# Mutating a minibinder against acyl carrier protein

The target was acyl carrier protein from Alphaproteobacteria.

Target sequence: METVDQEVRSRISAALQEIVGRPVAVADETDIVNDLGLDSLAIMNFVMALEDEYDISMPLDRMAEVQTVGDLVRTIEELRGDSRK

Starting binder sequence: NSESSLRRRRKLTDKQVERLMRKLRKFAKENGGGYTEATLRIMMMYLEIIREYFEANDSPEEEEEFIEILREAAQ

The predicted pose of the binder on its target:
Amino acid sequence: METVDQEVRSRISAALQEIVGRPVAVADETDIVNDLGLDSLAIMNFVMALEDEYDISMPLDRMAEVQTVGDLVRTIEELRGDSRK
Amino acid sequence: NSESSLRRRRKLTDKQVERLMRKLRKFAKENGGGYTEATLRIMMMYLEIIREYFEANDSPEEEEEFIEILREAAQ
């Protein structure tokens, strides 16, 4: 019934593989910074592209909570549609 | 061995940098020096990107705002 988190997860995984430039297995426990080797600019471009796609704004304190792909999925879901304030 | 990764490097636009600066100001105002290690890491990431932007664009009004953010973050 609720598959919204799977849709977001798929978008995030595709975007990360495009940024990394090679096929990678991306899982919920994948560490966005340490496992993928992204520099700060790549990470911020990635996050801003997601903000634009989902019409959300990720506050700094929420960004600080995000370490893994699973964290990012949950945060986007919360900002998108779960009565986010 | 990641030459392909270098080809994906992009600079942020003026609008994107303003977006980062707003996020920094809002967070600093709301937290008043009670920064965690995790939030300091993100703040430093934002500041690094903003600093590179100033070096590339010579934007004095935004530079002044950036300096104010640095002063608050350094408390």
């Amino acid at each position: 019934m609720e598959t919204v988190d799977q849709e977001v997860r798929s978008r995030i995984s595709a975007a990360l593989q495009e940024i990394v430039g090679r096929p990678v297995a991306v899982a919920d426990e994948t560490d966005i910074v340490n496992d993928l080797g992204l520099d700060s600019l790549a990470i911020m471009n990635f996050v801003m592209a997601l903000e634009d796609e989902y019409d959300i704004s990720m506050p700094l304190d929420r960004m600080a909570e995000v370490q893994t792909v699973g964290d990012l999925v949950r945060t986007i879901e919360e900002l998108r549609g779960d009565s986010r304030k | 061995n990641s030459e392909s990764s270098l080809r994906r490097r992009r600079k942020l636009t003026d609008k994107q940098v303003e977006r980062l600066m707003r996020k920094l100001r809002k967070f600093a105002k709301e937290n008043g020096g009670g920064y965690t290690e995790a939030t300091l890491r993100i703040m430093m990431m934002y500041l690094e990107i903003i600093r590179e932007y100033f070096e590339a664009n010579d934007s004095p009004e935004e530079e002044e705002e950036f300096i104010e953010i640095l002063r608050e973050a350094a408390q």

All structures and binding changes described here were predicted by computation, and none was observed in an experiment.

## The binder's first three helices and the target surface beneath them

In round 1, the starting binder served as the template and was changed by R8I/R19A/L20H. What followed was a large impairment of predicted binding. In the template, binder R8 lay against target I19, binder R19 and L20 met target M48, and R19 also formed salt bridges with target E51 and D52. Alanine could not supply those bridges, although the variant could not be placed reliably and no single mutation could be blamed.

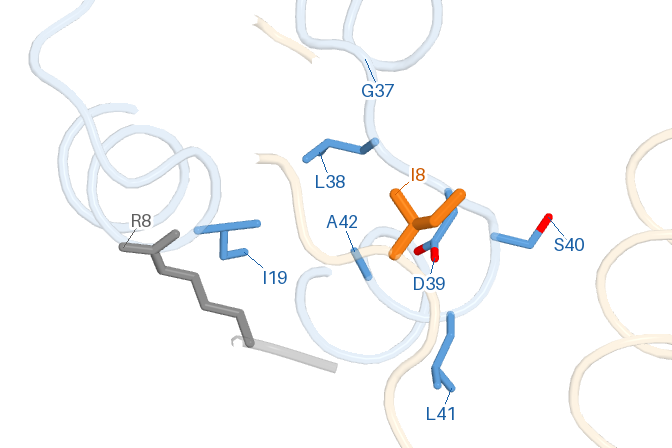
R8I, overlaid on the template's pose near target I19, D39 and L41, with the old side chain gray, the new one orange and target residues blue. In every panel, a dashed line is a polar contact in that particular model; the text goes by what most predictions agree on, which may be fewer bonds.

Round 2 assessed L12M/K23M/F27N/E48Q, and the variant was predicted to bind far less strongly than the template. Binder K23 had paired with target E51 and hydrogen-bonded to the backbone of target M58, while binder F27 covered target L60 and D61. Removing both the charge and the ring may explain why no dependable binding position emerged.

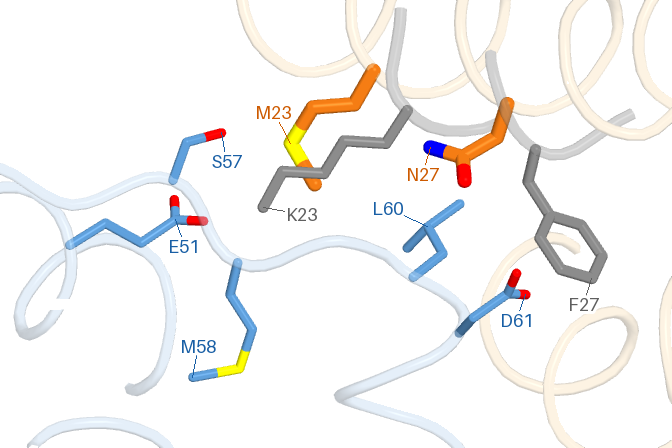
K23M and F27N beside target E51, M58, L60 and D61.

With R8H/R19K/F27I in round 3, the binder's modelled grip was much worse. Lysine kept the positive charge facing target E51 and D52, and isoleucine kept binder position 27 hydrophobic, yet the arrangement of the complex became uncertain. Side-chain reach and shape may have mattered, as may the replacement of binder R8.

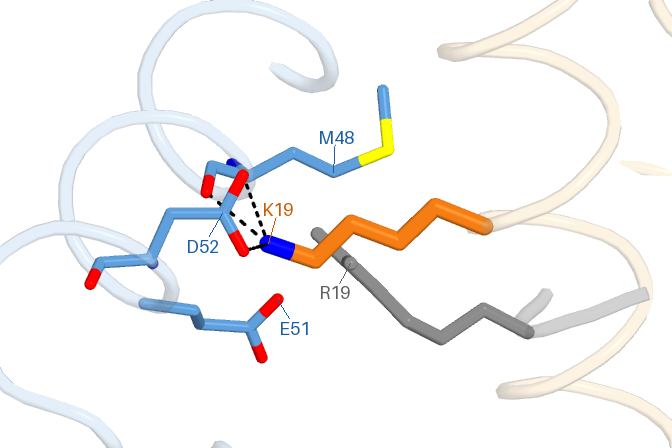
R19K beside target M48, E51 and D52.

Introducing R10G/L24I in round 4 sharply lowered predicted binding. Binder R10 had only grazed target L41, and binder L24 had rested on target L60. The variant gave no trustworthy contacts to compare, but glycine and the β-branched isoleucine both favor helices less than the residues they replaced, which could have unsettled helices 1 and 2.

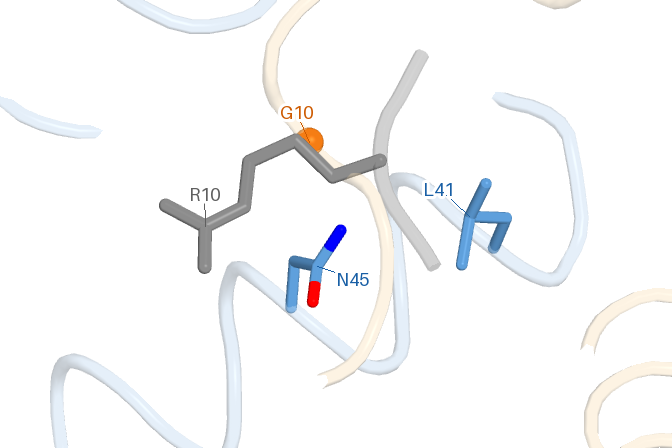
R10G near target L41 and N45.

In round 5, the binder was changed by R10E/L24D/I42F/M43A, and predicted binding was severely impaired. Binder L24, I42 and M43 had gathered around target L60, with I42 also reaching target M63 and A64. Putting a charge, a bulky ring and a gap into this hydrophobic cluster plausibly broke it, though the resulting structure was too uncertain to show how.

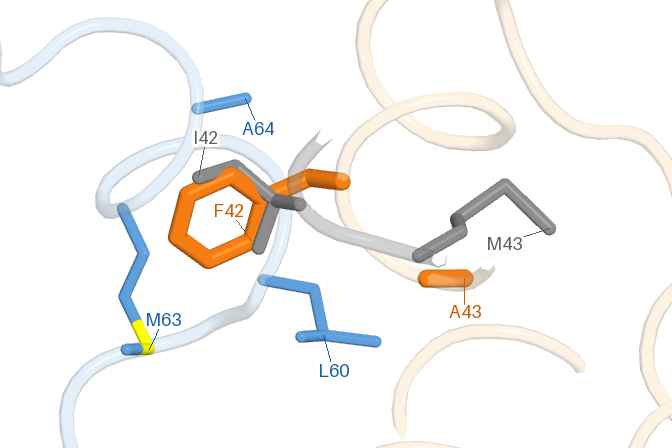
I42F and M43A beside target L60, M63 and A64.

Round 6 examined R8Y/R9V/F27R/T39Y, which was computed to bind far more weakly than the template. Binder F27 and T39 had both touched target L60, and binder R9 had brushed target D39 and L41. No convincing complex emerged. Charge and bulk around the target's L60 may have been unwelcome, as may the loss of arginines near an acidic surface.

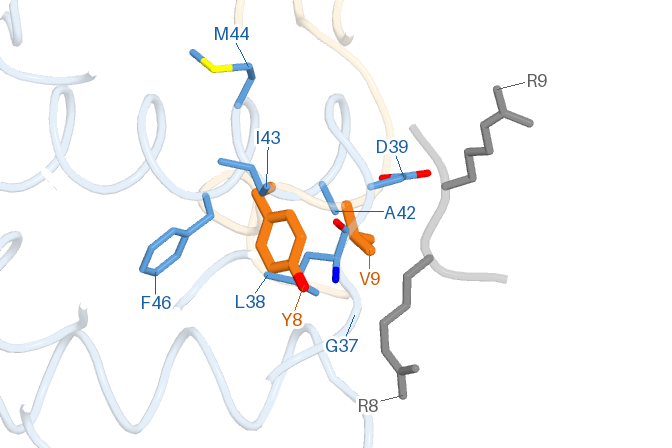
R8Y and R9V, overlaid on the template's pose near target L38, D39, A42 and I43.

With S5M/R8L/K11Y in round 7, the binder was predicted to grip the target much worse. Of the replaced residues, only binder R8 had made a firm contact, with target I19. That sparse contact did little to explain why the variant lacked a reliable placement, although losing positive charge was one possible reason.

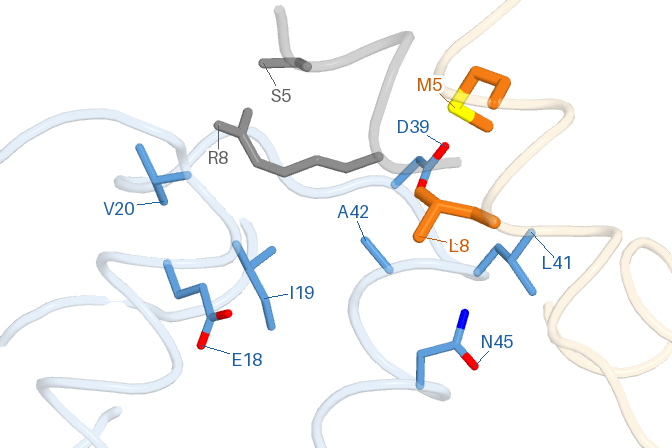
R8L and S5M, overlaid on the template's pose near target E18, I19, D39 and L41.

Introducing R19H/M43V in round 8 greatly lowered computed binding. Histidine, shorter than arginine and mostly neutral, was unlikely to preserve the salt bridges to target E51 and D52. Valine offered less reach than binder M43 toward target L60. Either could have contributed, and the binder's position was left in doubt.

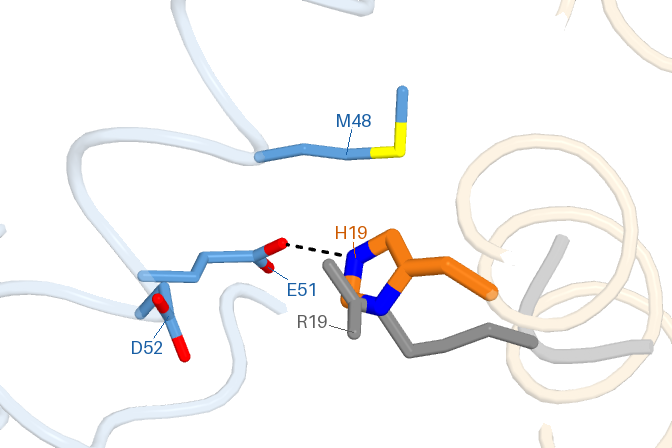
R19H beside target M48, E51 and D52.

## Helix 3 and the patch around target M44

In round 9, the binder was changed by Y46I/I49V. What followed was an enhancement of predicted binding, and this variant became the template. Binder I46 kept the tyrosine's contacts with target M44 and L60, while binder V49 held target S40 and L41 but let go of M44. Binder E48 gained a hydrogen bond to target S40, and binder K23 reached target M63. Together, the smaller hydrophobic side chains may have let the helices settle more snugly.

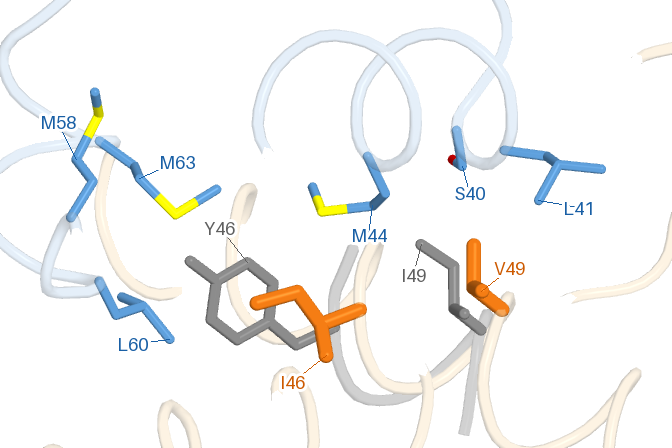
Y46I and I49V among target S40, L41, M44 and L60.

Round 10 assessed M45K/I46L, and the variant was expected to bind far less strongly than the new template. Binder M45 had spread across target S40, I43 and M44, whereas lysine merely skimmed S40. Binder L46 still met target M44 and L60, but binder T39 lost target L60 and A64. Gains elsewhere, including a hydrogen bond from binder Q16 to target N45, did not compensate. Losing the methionine's hydrophobic cover seemed the likelier cause, though it was not tested alone.

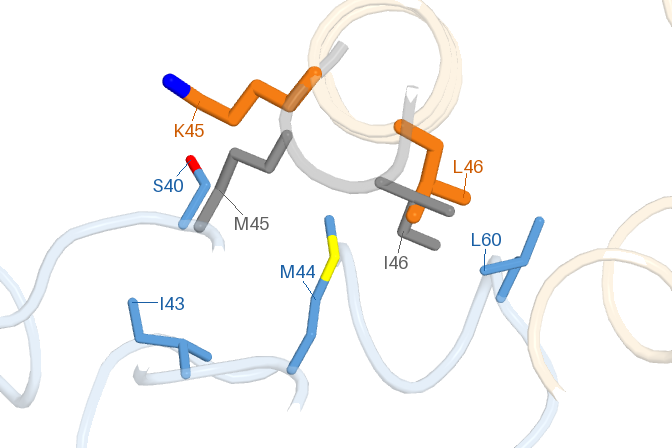
M45K and I46L beside target S40, I43, M44 and L60.

## The binder's N-terminal region and the rim of the interface

With E3S/R7M/R10W/L12D in round 11, the predicted grip was far worse. Binder E3 and R7 had made no lasting contact, and R10 only a faint one, but binder L12 had reached from its loop to target L41 and M48. Aspartate would suit those nonpolar neighbors poorly, an inference that the uncertain complex could not confirm.

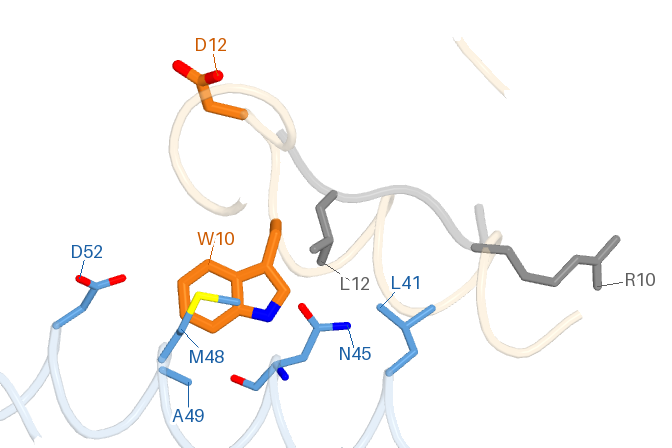
R10W and L12D, overlaid on the template's pose near target L41, N45, M48 and D52.

Introducing E3N/R19S/A38P in round 12 lowered predicted binding. Serine gave up everything binder R19 had provided: the salt bridges to target E51 and D52, the contact with target M48 and the hydrogen bond to its backbone. Binder P38 settled against target A64, but binder T39 lost both that residue and target L60. Either set of losses could have weakened the interface.

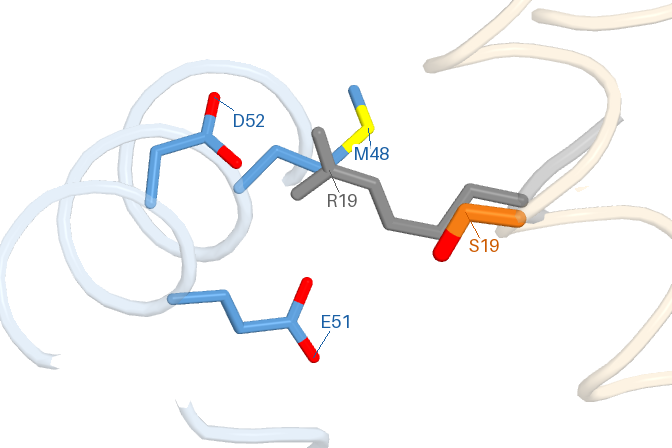
R19S beside target M48, E51 and D52.

In round 13, the binder was changed by E3K/L24W/A38I, and modelled binding was impaired. Binder W24 engaged target L60 more fully than leucine had, while binder K3 and I38 found no steady partner. The binder also shifted, separating its T39 from target L60 and A64 and its I42 from target M63. The added bulk may have gained local contact at the expense of the overall fit.

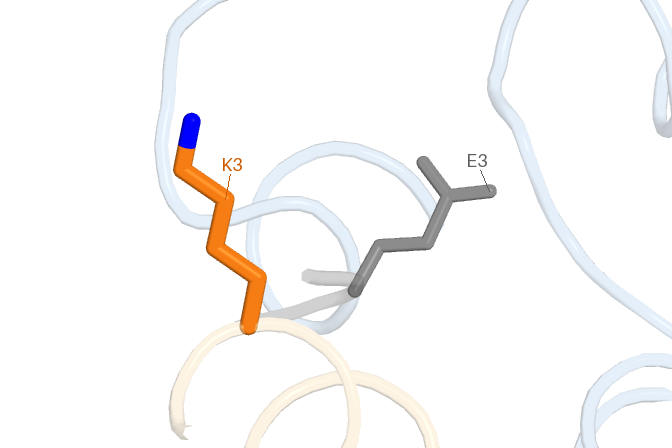
E3K, with the old binder overlaid on the new pose and no target residue near enough to draw.

Round 14 examined N1D/E3P/A38K, which was predicted to bind less strongly than the template. Binder positions 1 and 3 stayed free of the target, and binder K38 leaned on target A64, which alanine had only brushed. Binder K23 and L24 gained contact with target L60, but binder L20 lost target M44, and binder T39 again lost its partners. Every variant that replaced binder A38 shared that last loss, hinting that a small residue fitted best there.

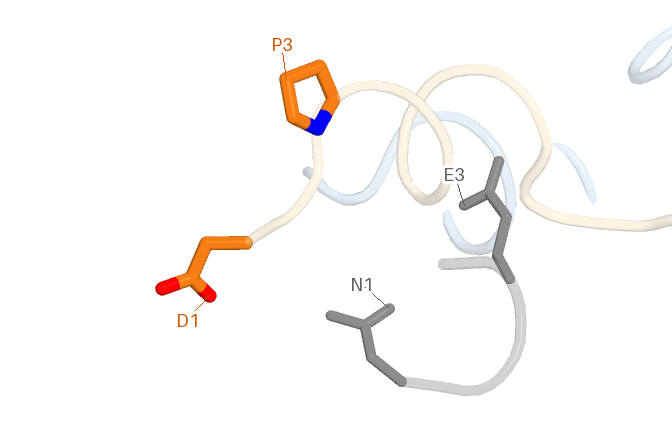
E3P and N1D, with the old binder overlaid on the new pose and no target residue within drawing range.

## Helix 2 and the surface around target L60 and D61

With F27V/T39Q/I42V in round 15, the predicted grip was about the same, and the template was kept. Binder Q39 and V42 preserved the earlier contacts across target L60, M63 and A64, suggesting some tolerance in side-chain size. Binder V27 retained target L60 but no longer reached target D61, which now lay close to the like charge of binder E30.

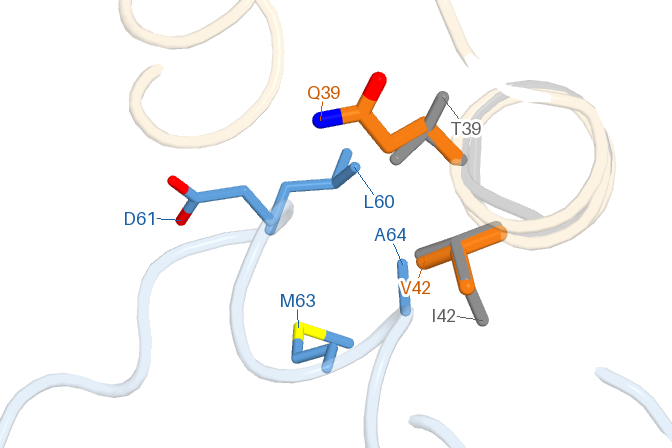
I42V and T39Q beside target L60, D61, M63 and A64.

Introducing E30K/N31Y/E62L in round 16 raised predicted binding, and all three mutations were carried into the template. None of the replaced residues had held a steady contact. Now binder K30 formed a salt bridge with target D61, and binder Y31 lay against the same aspartate and hydrogen-bonded to it. Binder L62, on helix 4, stayed out of the interface. Giving the target's carboxylate complementary partners probably helped, although their contributions were not separated.

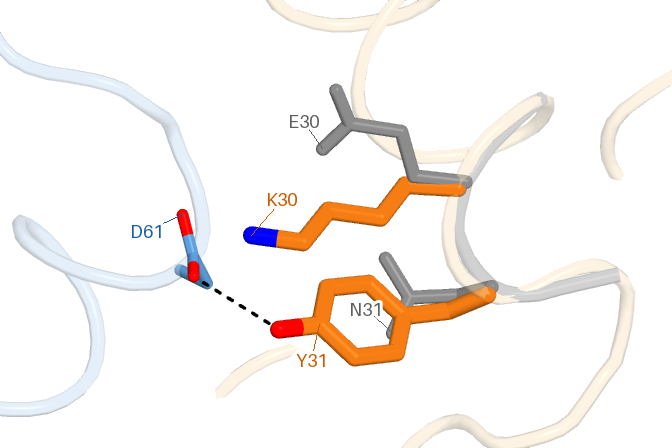
E30K and N31Y beside target D61.

In round 17, the binder was changed by R9Y/Q16K/F27H/I67E. Computed binding was enhanced, making this the template. Binder Y9 still just grazed target L41, binder K16 kept target M48, and binder E67 made no steady contact. Binder H27 retained target L60 and D61, and binder T39 newly touched that aspartate. A polar ring may have suited this acidic edge better than phenylalanine, but such similar contacts did not clearly explain the gain.

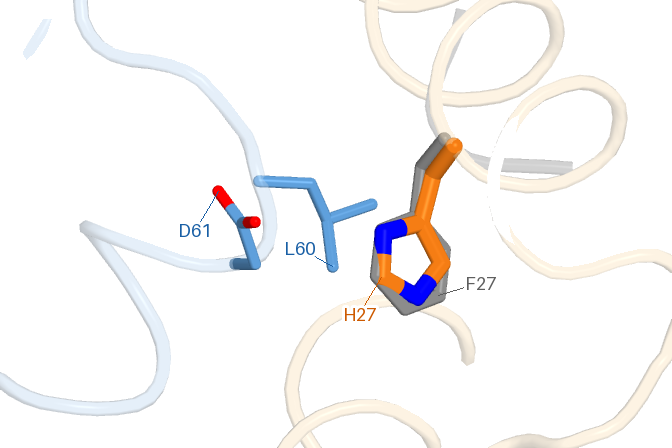
F27H beside target L60 and D61.

## Helices 1 and 2 near target N45 and M48

Round 18 assessed K16Y/R19A, and the variant was predicted to bind far more weakly than the template. Both replaced residues had lain against target M48, and binder R19 had also bridged to target E51 and D52. The variant had no reliable binding position. Every replacement of this arginine had accompanied a decline, suggesting an anchoring role, though it was never mutated alone.

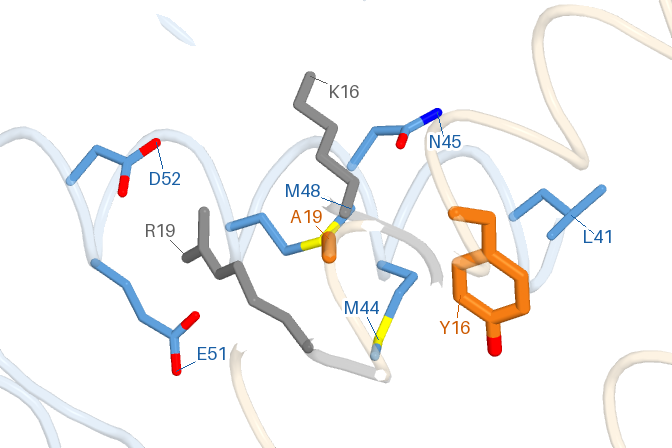
K16Y and R19A near target N45, M48, E51 and D52.

With Y9W/R10K/K11R/K16T in round 19, the modelled grip was worse. Binder W9 spread over target A15, E18, I19, N45, F46 and A49 and made a backbone hydrogen bond to N45, far exceeding the tyrosine's light touch. Binder K10 and R11 brushed the target, and binder T16 kept target M48. These contacts did not explain the decline, and showed that touching more of the target need not improve a prediction.

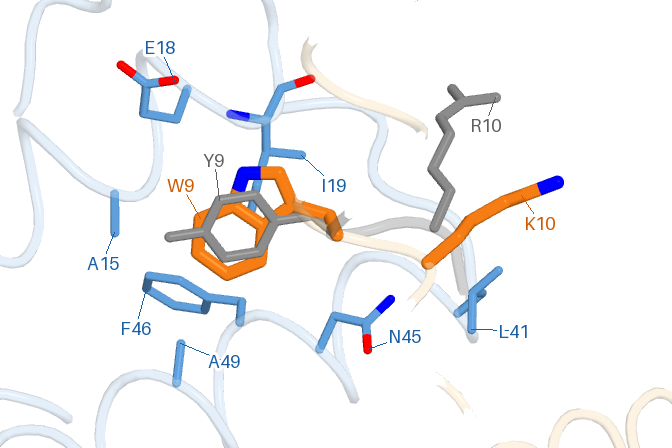
Y9W and R10K near target A15, E18, I19, N45 and F46.

## The whole interface

The best design was the template from round 17, which was predicted to bind far better than the starting binder and had a confidently modelled interface. It carried R9Y/Q16K/F27H/E30K/N31Y/Y46I/I49V/E62L/I67E.

Final binder sequence: NSESSLRRYRKLTDKKVERLMRKLRKHAKKYGGGYTEATLRIMMMILEVIREYFEANDSPELEEEFEEILREAAQ

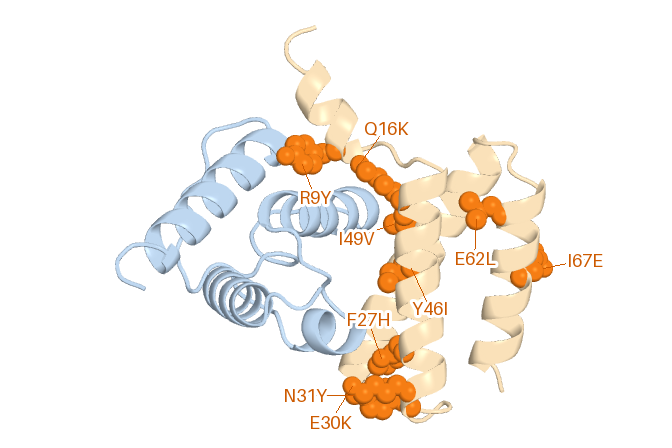
The final complex, with the target pale blue, the binder pale orange and side chains that differ from the start shown as orange spheres.

The predictions favored a hydrophobic center built from moderately sized side chains. On helix 3, binder M45, I46 and V49 covered target S40, L41, I43 and M44, while binder T39, I42 and M43 covered target L60, M63 and A64. Binder L12 and L20 extended this surface across target L41, M44 and M48.

Around that center, they favored positive charges and hydrogen-bond donors facing the target's acids: binder R19 for target E51 and D52, binder K23 for target E51, and binder K30 and Y31 for target D61. Binder H27 fitted the boundary between target L60 and D61, and binder E48 supplied a hydrogen bond to target S40.

Because mutations always came in groups, the cautions remained inferences. The predictions disfavored variants that replaced binder R8 or R19, put a charge at binder positions 12, 24 or 45, or enlarged binder A38. Above all, they favored compact nonpolar side chains against the target's leucines and methionines, with long basic side chains reaching its acidic rim.